# Reading the interface of a minibinder against ammonia monooxygenase

How can a small protein hold on to a surface where charged side chains, aromatic rings and exposed loop backbone lie side by side? Polar groups that give up their water need new partners, while nonpolar ones need neighbors of a matching shape. This site on ammonia monooxygenase from Pseudomonadota poses both problems to a 94-residue minibinder.

The target sequence, which may be one domain of the protein: MGRLSSILRNGSDGRLTWWCPGCNHSHQILTGDGEGPRWGWNGSVDKPTFTPSVLVTWKEPSDDPALAGDEQHDINRVCHSFVVDGQMQMLGDCTHPLAGQTVPIPDWPYAEGEWRDG

The starting binder: LKLRLIVAVPSPDEGVWVAILRKGNWVYLLRIYFKPDGSAEIKVFHRNLATKPAFWFPASEETARRVLEEVRRDPELIRKILELFRKKGFKGLQ

In silico complex, binder last:
């Protein structure tokens, strides 16, 4: 990942990455021309606006290992936000504690080379 | 640091088994579907124990590939996982 600002990182193919404090994990989108779904970006690295909203959904296995493979016990997780001028406007359907709140995108929480995606 | 086996158990879902591995503060859940044709599909979730709240997230394709390659290159780890699966009734491998 390349550093664009204190809050925004980039990668190949127009990829932009930031930290979500509600999920306590990274989120990313693709911008610019290319294959796959693309977001609009105002070009600001310090106060990004992305268009349209950013929706991240996943099914999370149960914390009980015996039930973790049982889809009936999976937990549905949602993070849905508008990213406007460097702020995450968390919609009410978020399953994390920041649902319904607007918070700034935080500084990237790791030093260079310290973050790997798992 | 090496991946360490924490848990190896069956799921109530037919053909699905779970292995949980740890490396430092990262925990990886491998949800393994052993297909009738003898192949397997593996979905990898990960969790950082140092963060709160600590959710299971689907691992990226790159992270899943790295974890599975590390497992593939560790025959003792594979043996331990399969031995525990077999003790609990797994019959899908020789």
């Amino acid at each position: 990942m390349g550093r664009l600002s204190s809050i925004l990182r980039n990668g190949s193919d127009g990829r932009l990455t930031w930290w979500c404090p509600g999920c306590n994990h990274s989120h990313q989108i693709l911008t610019g021309d290319g294959e796959g779904p693309r977001w609009g970006w105002n070009g600001s690295v310090d106060k990004p606006t992305f268009t349209p909203s950013v929706l991240v959904t996943w099914k999370e296995p149960s914390d009980d290992p015996a039930l973790a493979g049982d889809e009936q016990h999976d937990i549905n997780r949602v993070c849905h936000s508008f990213v406007v001028d460097g702020q995450m406007q968390m919609l009410g359907d978020c399953t994390h504690p920041l649902a319904g709140q607007t918070v700034p995108i935080p500084d990237w929480p790791y030093a260079e080379g310290e973050w790997r995606d798992g | 640091l090496k991946l360490r086996l924490i848990v190896a158990v069956p799921s109530p879902d037919e053909g699905v088994w779970v292995a949980i591995l740890r490396k430092g503060n990262w925990v990886y859940l491998l949800r393994i579907y052993f297909k009738p044709d003898g192949s397997a599909e593996i979905k990898v979730f990960h969790r950082n124990l140092a963060t709160k709240p600590a959710f299971w997230f689907p691992a990226s394709e790159e992270t899943a590939r790295r974890v599975l390659e590390e497992v593939r290159r560790d025959p003792e780890l594979i043996r331990k996982i399969l031995e525990l699966f077999r003790k609990k009734g797994f019959k899908g491998l020789q």

All structures and outcomes here are computed predictions, with no affinity measurements behind them. Each mutant is made from the incumbent, the best design so far, and compared with it.

## The binder's sheet and neighboring loops

What does R47I, in the binder's fourth strand, do to the starting design?

Result: The calculation strongly disfavors it. Binder Arg47 forms a salt bridge with target Asp63, whereas the mutant cannot be placed on the target with confidence. Isoleucine is shorter and uncharged, so the missing charge pair is a likely cause.

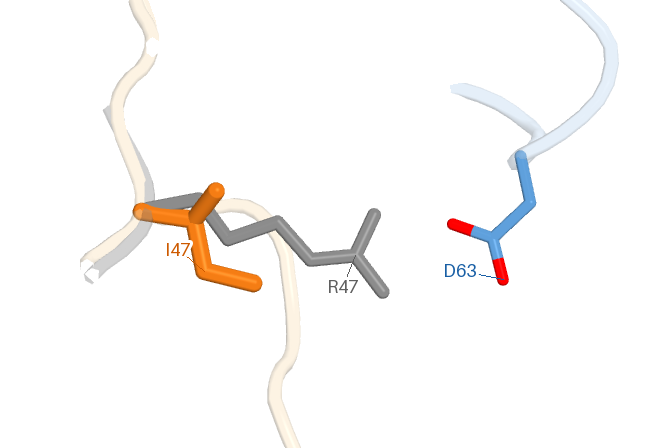
R47I overlaid on the incumbent's pose, with the old side chain gray, the new one orange and target Asp63 blue. Here and below, any dashes link polar atoms that lie close in one sampled model; the discussion ignores those that don't recur across predictions.

How does F45Y, which adds a hydroxyl on the same strand, fare?

Result: It is predicted to be very harmful. Binder Phe45 rests against target Pro61, and with tyrosine no reliable binding arrangement emerges. The hydroxyl may lack room or a hydrogen-bond partner at this nonpolar contact.

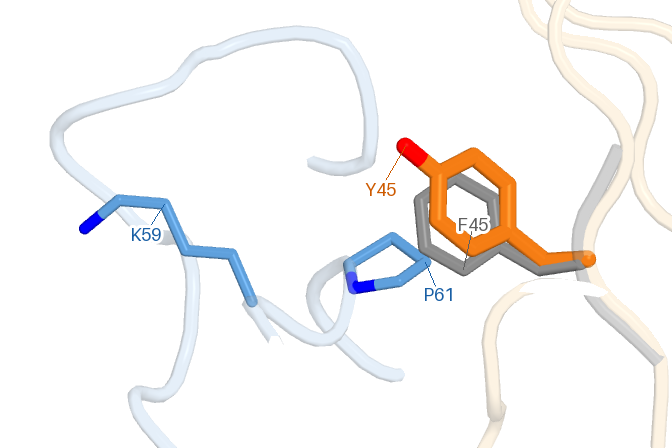
F45Y overlaid on the incumbent's pose, beside target Lys59 and Pro61.

What follows from F57I, in the binder loop after the fourth strand?

Result: This mutant is disfavored. Ile57 touches target His25 and Trp58 just as Phe57 does, and the backbone of binder Ser60 even gains a hydrogen bond to target Asp117. The contacts alone do not explain the drop, though a flat ring may fit these neighbors better than a branched chain.

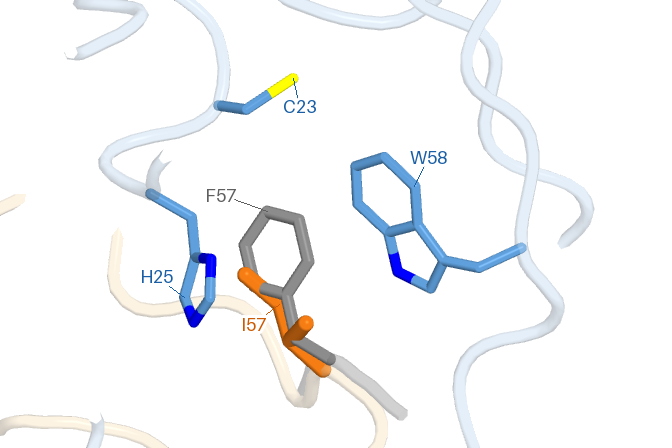
F57I with target Cys23, His25 and Trp58.

S11T adds a methyl group in the loop after the binder's first strand. What is its effect?

Result: The change is predicted to be harmful. Binder Ser11 hydrogen-bonds to the backbone of target Gly69 and Asp70; threonine still touches Gly69 but makes neither bond. Its branch may turn the hydroxyl away, although contacts also shift elsewhere.

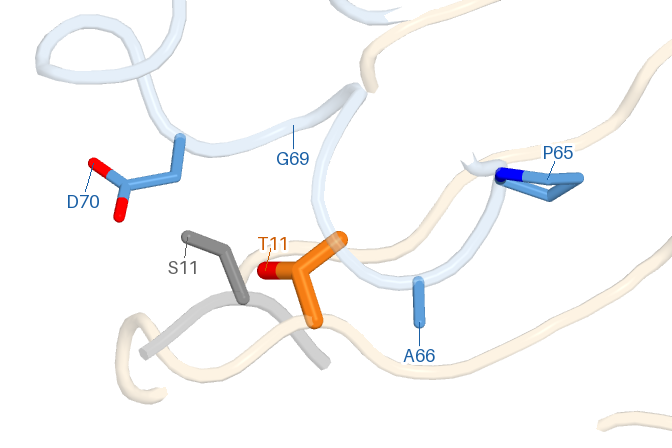
S11T with target Pro65, Ala66, Gly69 and Asp70.

How does R31T, in the binder's third strand, compare with the incumbent?

Result: It is heavily disfavored. Binder Arg31 does three jobs on the target: it hydrogen-bonds to the Ala68 backbone, lies against Gly69 and forms a salt bridge with Asp74. The mutant yields no dependable complex, plausibly because threonine lacks both reach and charge.

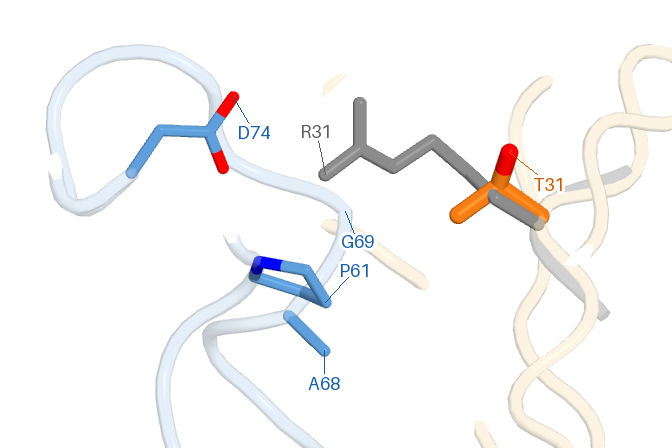
R31T overlaid on the incumbent's pose, with target Pro61, Ala68, Gly69 and Asp74.

What happens when R31S is combined with the loop change S60A?

Result: The pair is predicted to do great harm, and the model finds no convincing placement. Binder Ser60 has no consistent target partner in the incumbent, so suspicion falls on losing the bonds from Arg31 to target Ala68 and Asp74. This mutant does not separate the two changes, however.

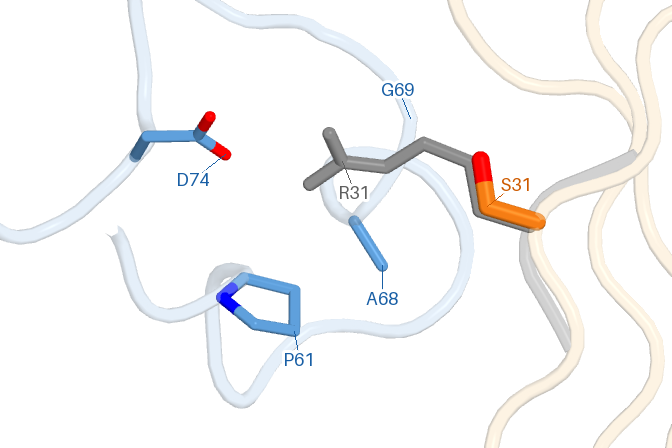
R31S overlaid on the incumbent's pose, near target Ala68, Gly69 and Asp74.

What about P12I in the binder's first loop together with L29F in its third strand?

Result: The calculation strongly disfavors them. In the incumbent, Pro12 touches target Asp70 and Leu29 meets target Pro61; the mutant's position is uncertain. A bulky ring could crowd Pro61, or removing proline could loosen the binder loop.

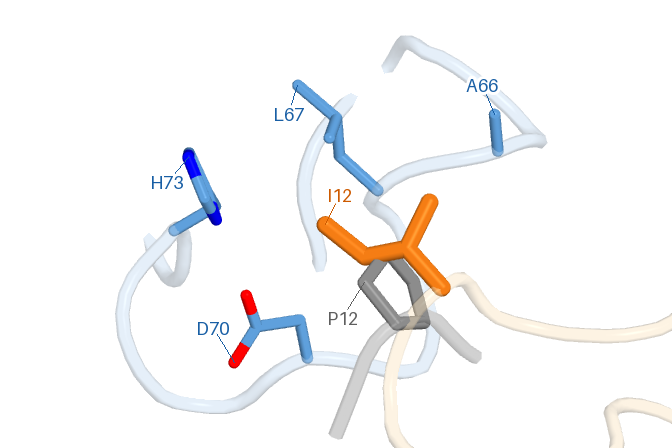
P12I with target Ala66, Leu67, Asp70 and His73.

## The binder's helix and the target's tail

How does R66Q, in the binder's first helix, fare?

Result: It is predicted to be harmless but no help, and the starting design remains the incumbent. Binder Arg66 sits near the likewise positive target Arg116, which glutamine only grazes. Removing that repulsion appears insufficient by itself.

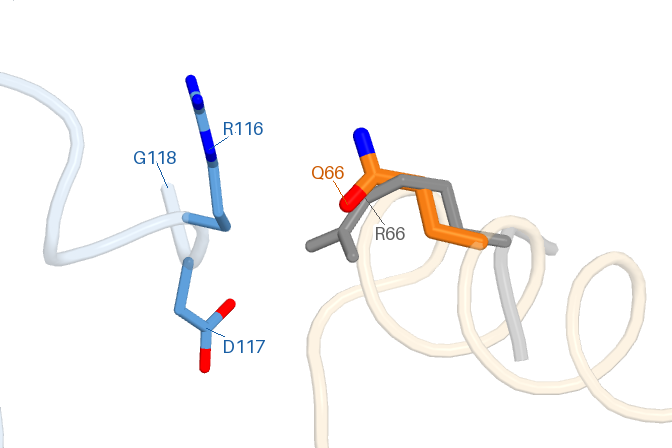
R66Q with target Arg116, Asp117 and Gly118.

And R66D at the same position?

Result: The calculation favors this mutant, which becomes the incumbent. Asp66 lies against target Arg116 and forms a salt bridge with it. Binder Trp26 also gains a hydrogen bond to the backbone of target Glu114, and binder Tyr33 gains one to target Glu71. Since neutral glutamine brings no benefit, the opposite charge is probably what matters.

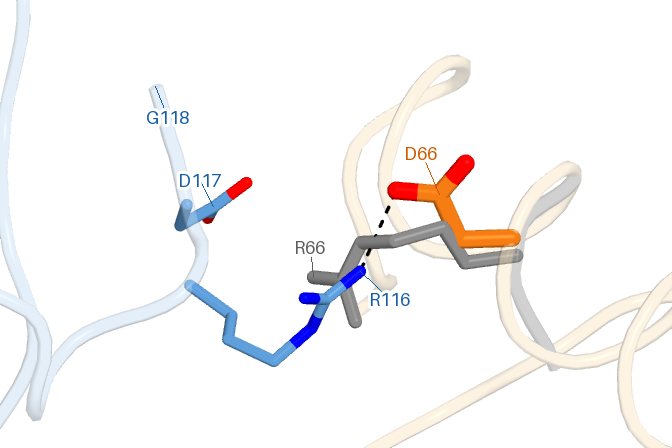
R66D with target Arg116, Asp117 and Gly118.

## Around the binder's third strand

With Asp66 in place, what do the loop change P12K and the strand change W26F do together?

Result: They are neither favored nor disfavored, and are not kept. Binder Pro12 contacts target Asp70, whereas Lys12 merely brushes target Leu67. Phe26 lacks tryptophan's ring NH and loses the hydrogen bond to target Glu114, but lies along Glu114, Trp115 and Arg116. Gains and losses here and elsewhere may cancel.

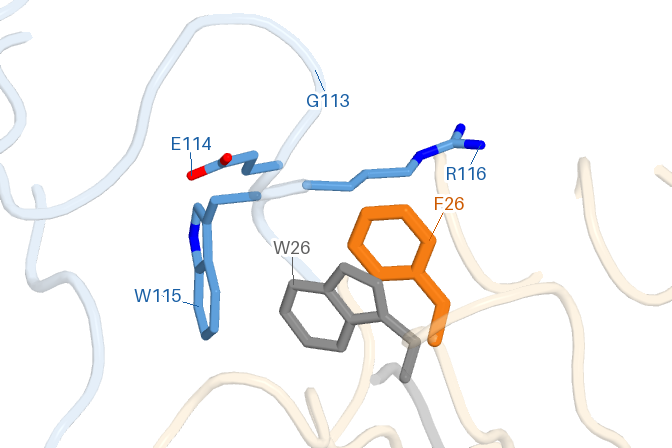
W26F with target Gly113, Glu114, Trp115 and Arg116.

What does an aromatic ring do at binder position 31, in R31F?

Result: The predicted harm is large, and no trustworthy complex emerges. Phenylalanine offers bulk, but cannot reproduce arginine's hydrogen bond to target Ala68 or its salt bridge with Asp74. Filling the space seems not to be enough.

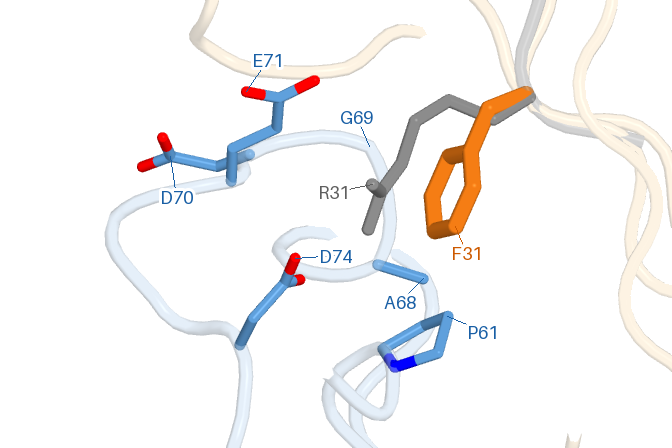
R31F overlaid on the incumbent's pose, near target Ala68, Gly69, Glu71 and Asp74.

How does W26F behave on its own?

Result: It is predicted to be harmless, with no gain, so the incumbent stays. Binder Trp26 bonds to target Glu114 and leans on Trp115, while Phe26 here only skims Glu114 and Arg116. That hydrogen bond looks dispensable, and the similar outcome with P12K included suggests that P12K matters little too.

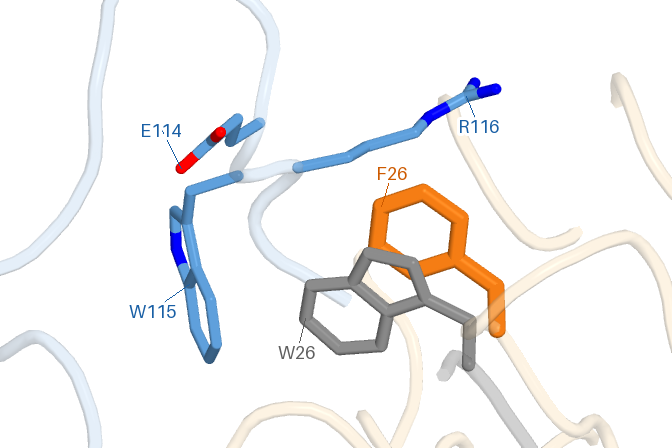
W26F with target Glu114, Trp115 and Arg116.

Where does R31H, which supplies a polar ring, stand?

Result: It is sharply disfavored, with no credible fit to the target. Histidine can donate a hydrogen bond, but it is short and mostly neutral, so it probably cannot link target Ala68 and Asp74 as arginine does. Every replacement tried here lacks arginine's long, positive side chain.

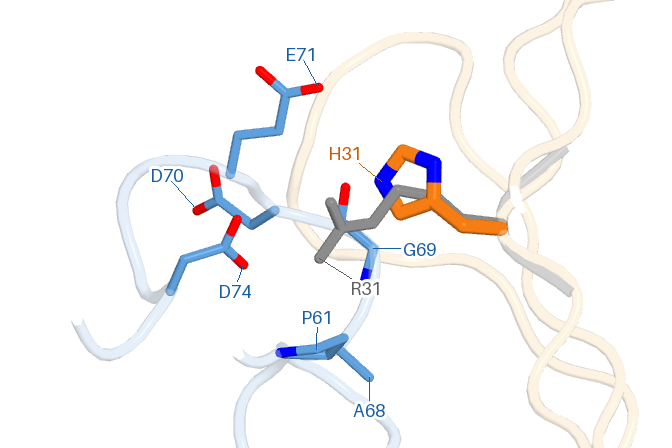
R31H overlaid on the incumbent's pose, near target Ala68, Gly69, Asp70 and Asp74.

What comes of L29K in the third strand, paired with P53G in the loop after the fourth?

Result: This mutant is predicted to be very harmful, and its placement is unresolved. In the incumbent, Leu29 covers target Pro61 and the backbone of Pro53 hydrogen-bonds to target Asn24. Lysine may bury a charge at a nonpolar contact, and glycine may slacken the loop; either could be responsible.

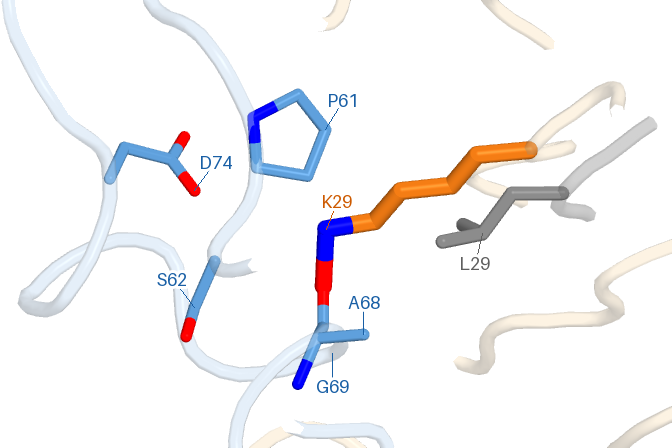
L29K with target Pro61, Ser62, Ala68, Gly69 and Asp74.

## The binder's contact loops

What is the effect of T51F, in the loop after the fourth strand?

Result: It is predicted to be helpful and joins R66D in the incumbent. Binder Thr51 touches target Asn24 and hydrogen-bonds to Tyr110. Phenylalanine gives up that bond but spreads across target Trp19, Asn24, Pro109 and Tyr110, while binder Asn48 gains a hydrogen bond to Tyr110. Broader packing on this ring-rich patch seems to outweigh the losses, which include hydrogen bonds from binder Trp26 and Tyr33.

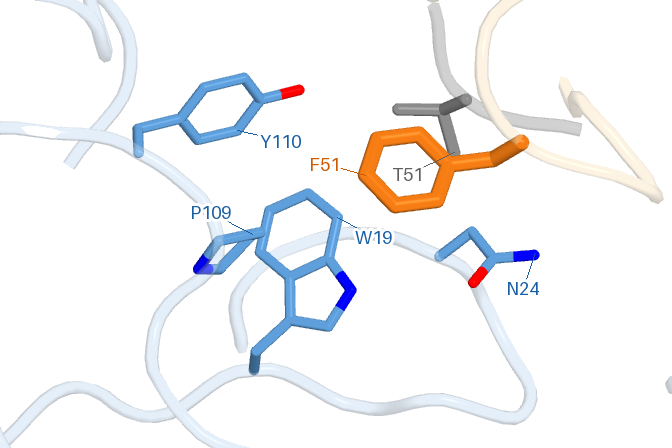
T51F with target Trp19, Asn24, Pro109 and Tyr110.

How do D13K and F57H, in separate binder loops, fare together?

Result: The pair is favored, and both changes carry forward. Binder Asp13 holds a negative charge near target Asp70; lysine still touches Asp70 and adds a salt bridge with target Glu71. His57 preserves the packing of Phe57 against target His25 and Trp58 while adding a hydrogen bond to the backbone of target Cys23. Both look chemically sensible, but neither is tested alone, so the credit cannot be assigned.

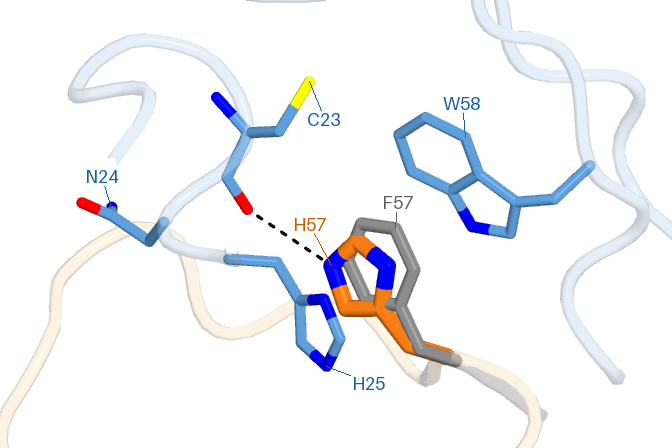
F57H with target Cys23, Asn24, His25 and Trp58.

## Across the sheet, loops and helix

What happens when the binder's fourth strand takes both F45A and R47E?

Result: The calculation disfavors this by a wide margin. Ala45 still touches target Pro61, though with less surface to offer than phenylalanine. Glu47 replaces the salt bridge to target Asp63 with a meeting of like charges, and binder Phe55 loses contact with target Trp58. Repulsion and thinner packing may both contribute.

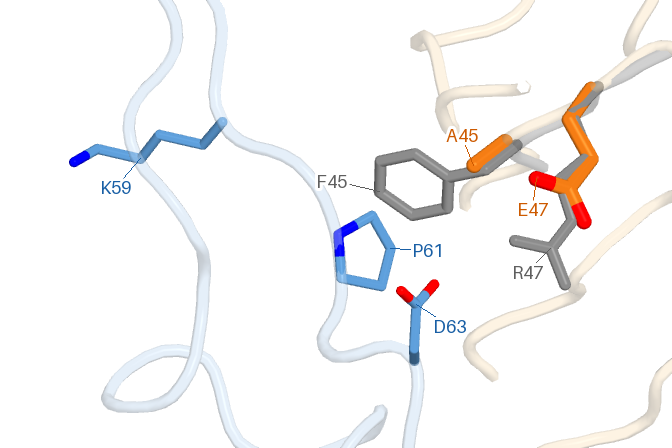
F45A and R47E with target Lys59, Pro61 and Asp63.

How does the loop change F55P compare?

Result: It is predicted to be harmful. Binder Phe55 nestles among target Cys23, Trp58, Glu60, Arg77 and His96, whereas proline scarcely reaches Cys23 and Glu60. Binder Pro53 also parts from target Pro97. Lost packing is the likely cause, perhaps compounded by proline's constraint on the backbone.

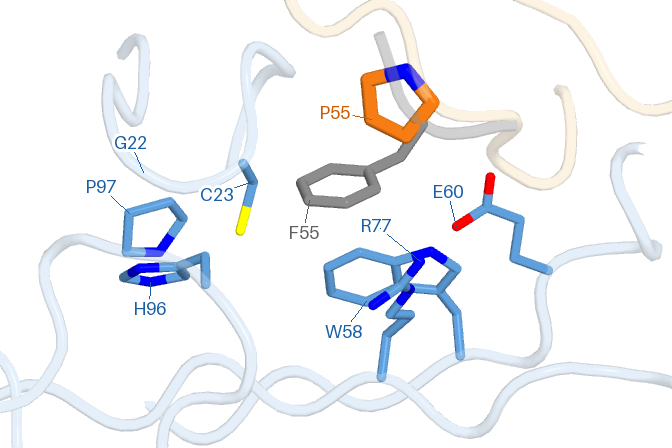
F55P with target Cys23, Trp58, Glu60, Arg77 and His96.

What do V9A in the binder's first strand and E62W in its first helix do?

Result: Together they are predicted to be harmless, without displacing the incumbent. The contact of binder Val9 with target Pro65 fades with alanine, and the salt bridge from binder Glu62 to target Arg116 gives way to a glancing touch. Binder Val7 now meets Pro65 and may compensate, while binder Asp66 may be partner enough for Arg116.

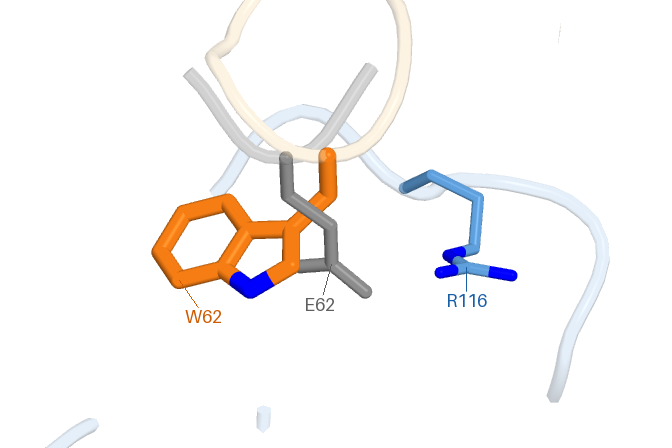
E62W with target Arg116.

## The whole interface

The best design carries D13K, T51F, F57H and R66D, and the calculation strongly favors it over the start.

Its sequence: LKLRLIVAVPSPKEGVWVAILRKGNWVYLLRIYFKPDGSAEIKVFHRNLAFKPAFWHPASEETARDVLEEVRRDPELIRKILELFRKKGFKGLQ

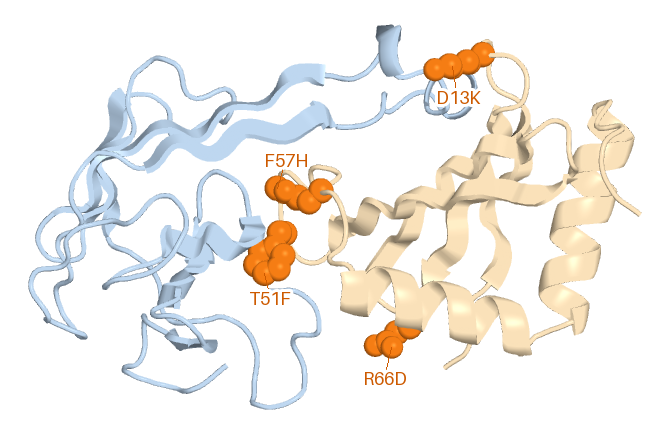
The final complex, with the target pale blue, the binder pale orange and side chains that differ from the start as orange spheres.

The predictions favor a binder that answers the target's acidic stretch with long, positive side chains: Arg31 for target Asp74 and the Ala68 backbone, and Arg47 for target Asp63. Binder Lys13, facing target Glu71, fits that pattern, although it is favored only as part of a pair. Opposite target Arg116 the preference reverses, and binder position 66 does best with aspartate.

For packing, the predictions favor binder Leu29 and Phe45 against target Pro61, Phe51 across the target's Trp19 and Tyr110 patch, and Phe55 and a flat ring at position 57 beside target Trp58. The case for Leu29 rests only on paired changes. Binder position 11 prefers serine to threonine, while positions 9, 12, 26 and 62 each tolerate at least one substitute.

By these calculations, a designer should avoid replacing Arg31 or Arg47, adding a hydroxyl to Phe45, or giving up the aromatic rings at binder positions 55 and 57.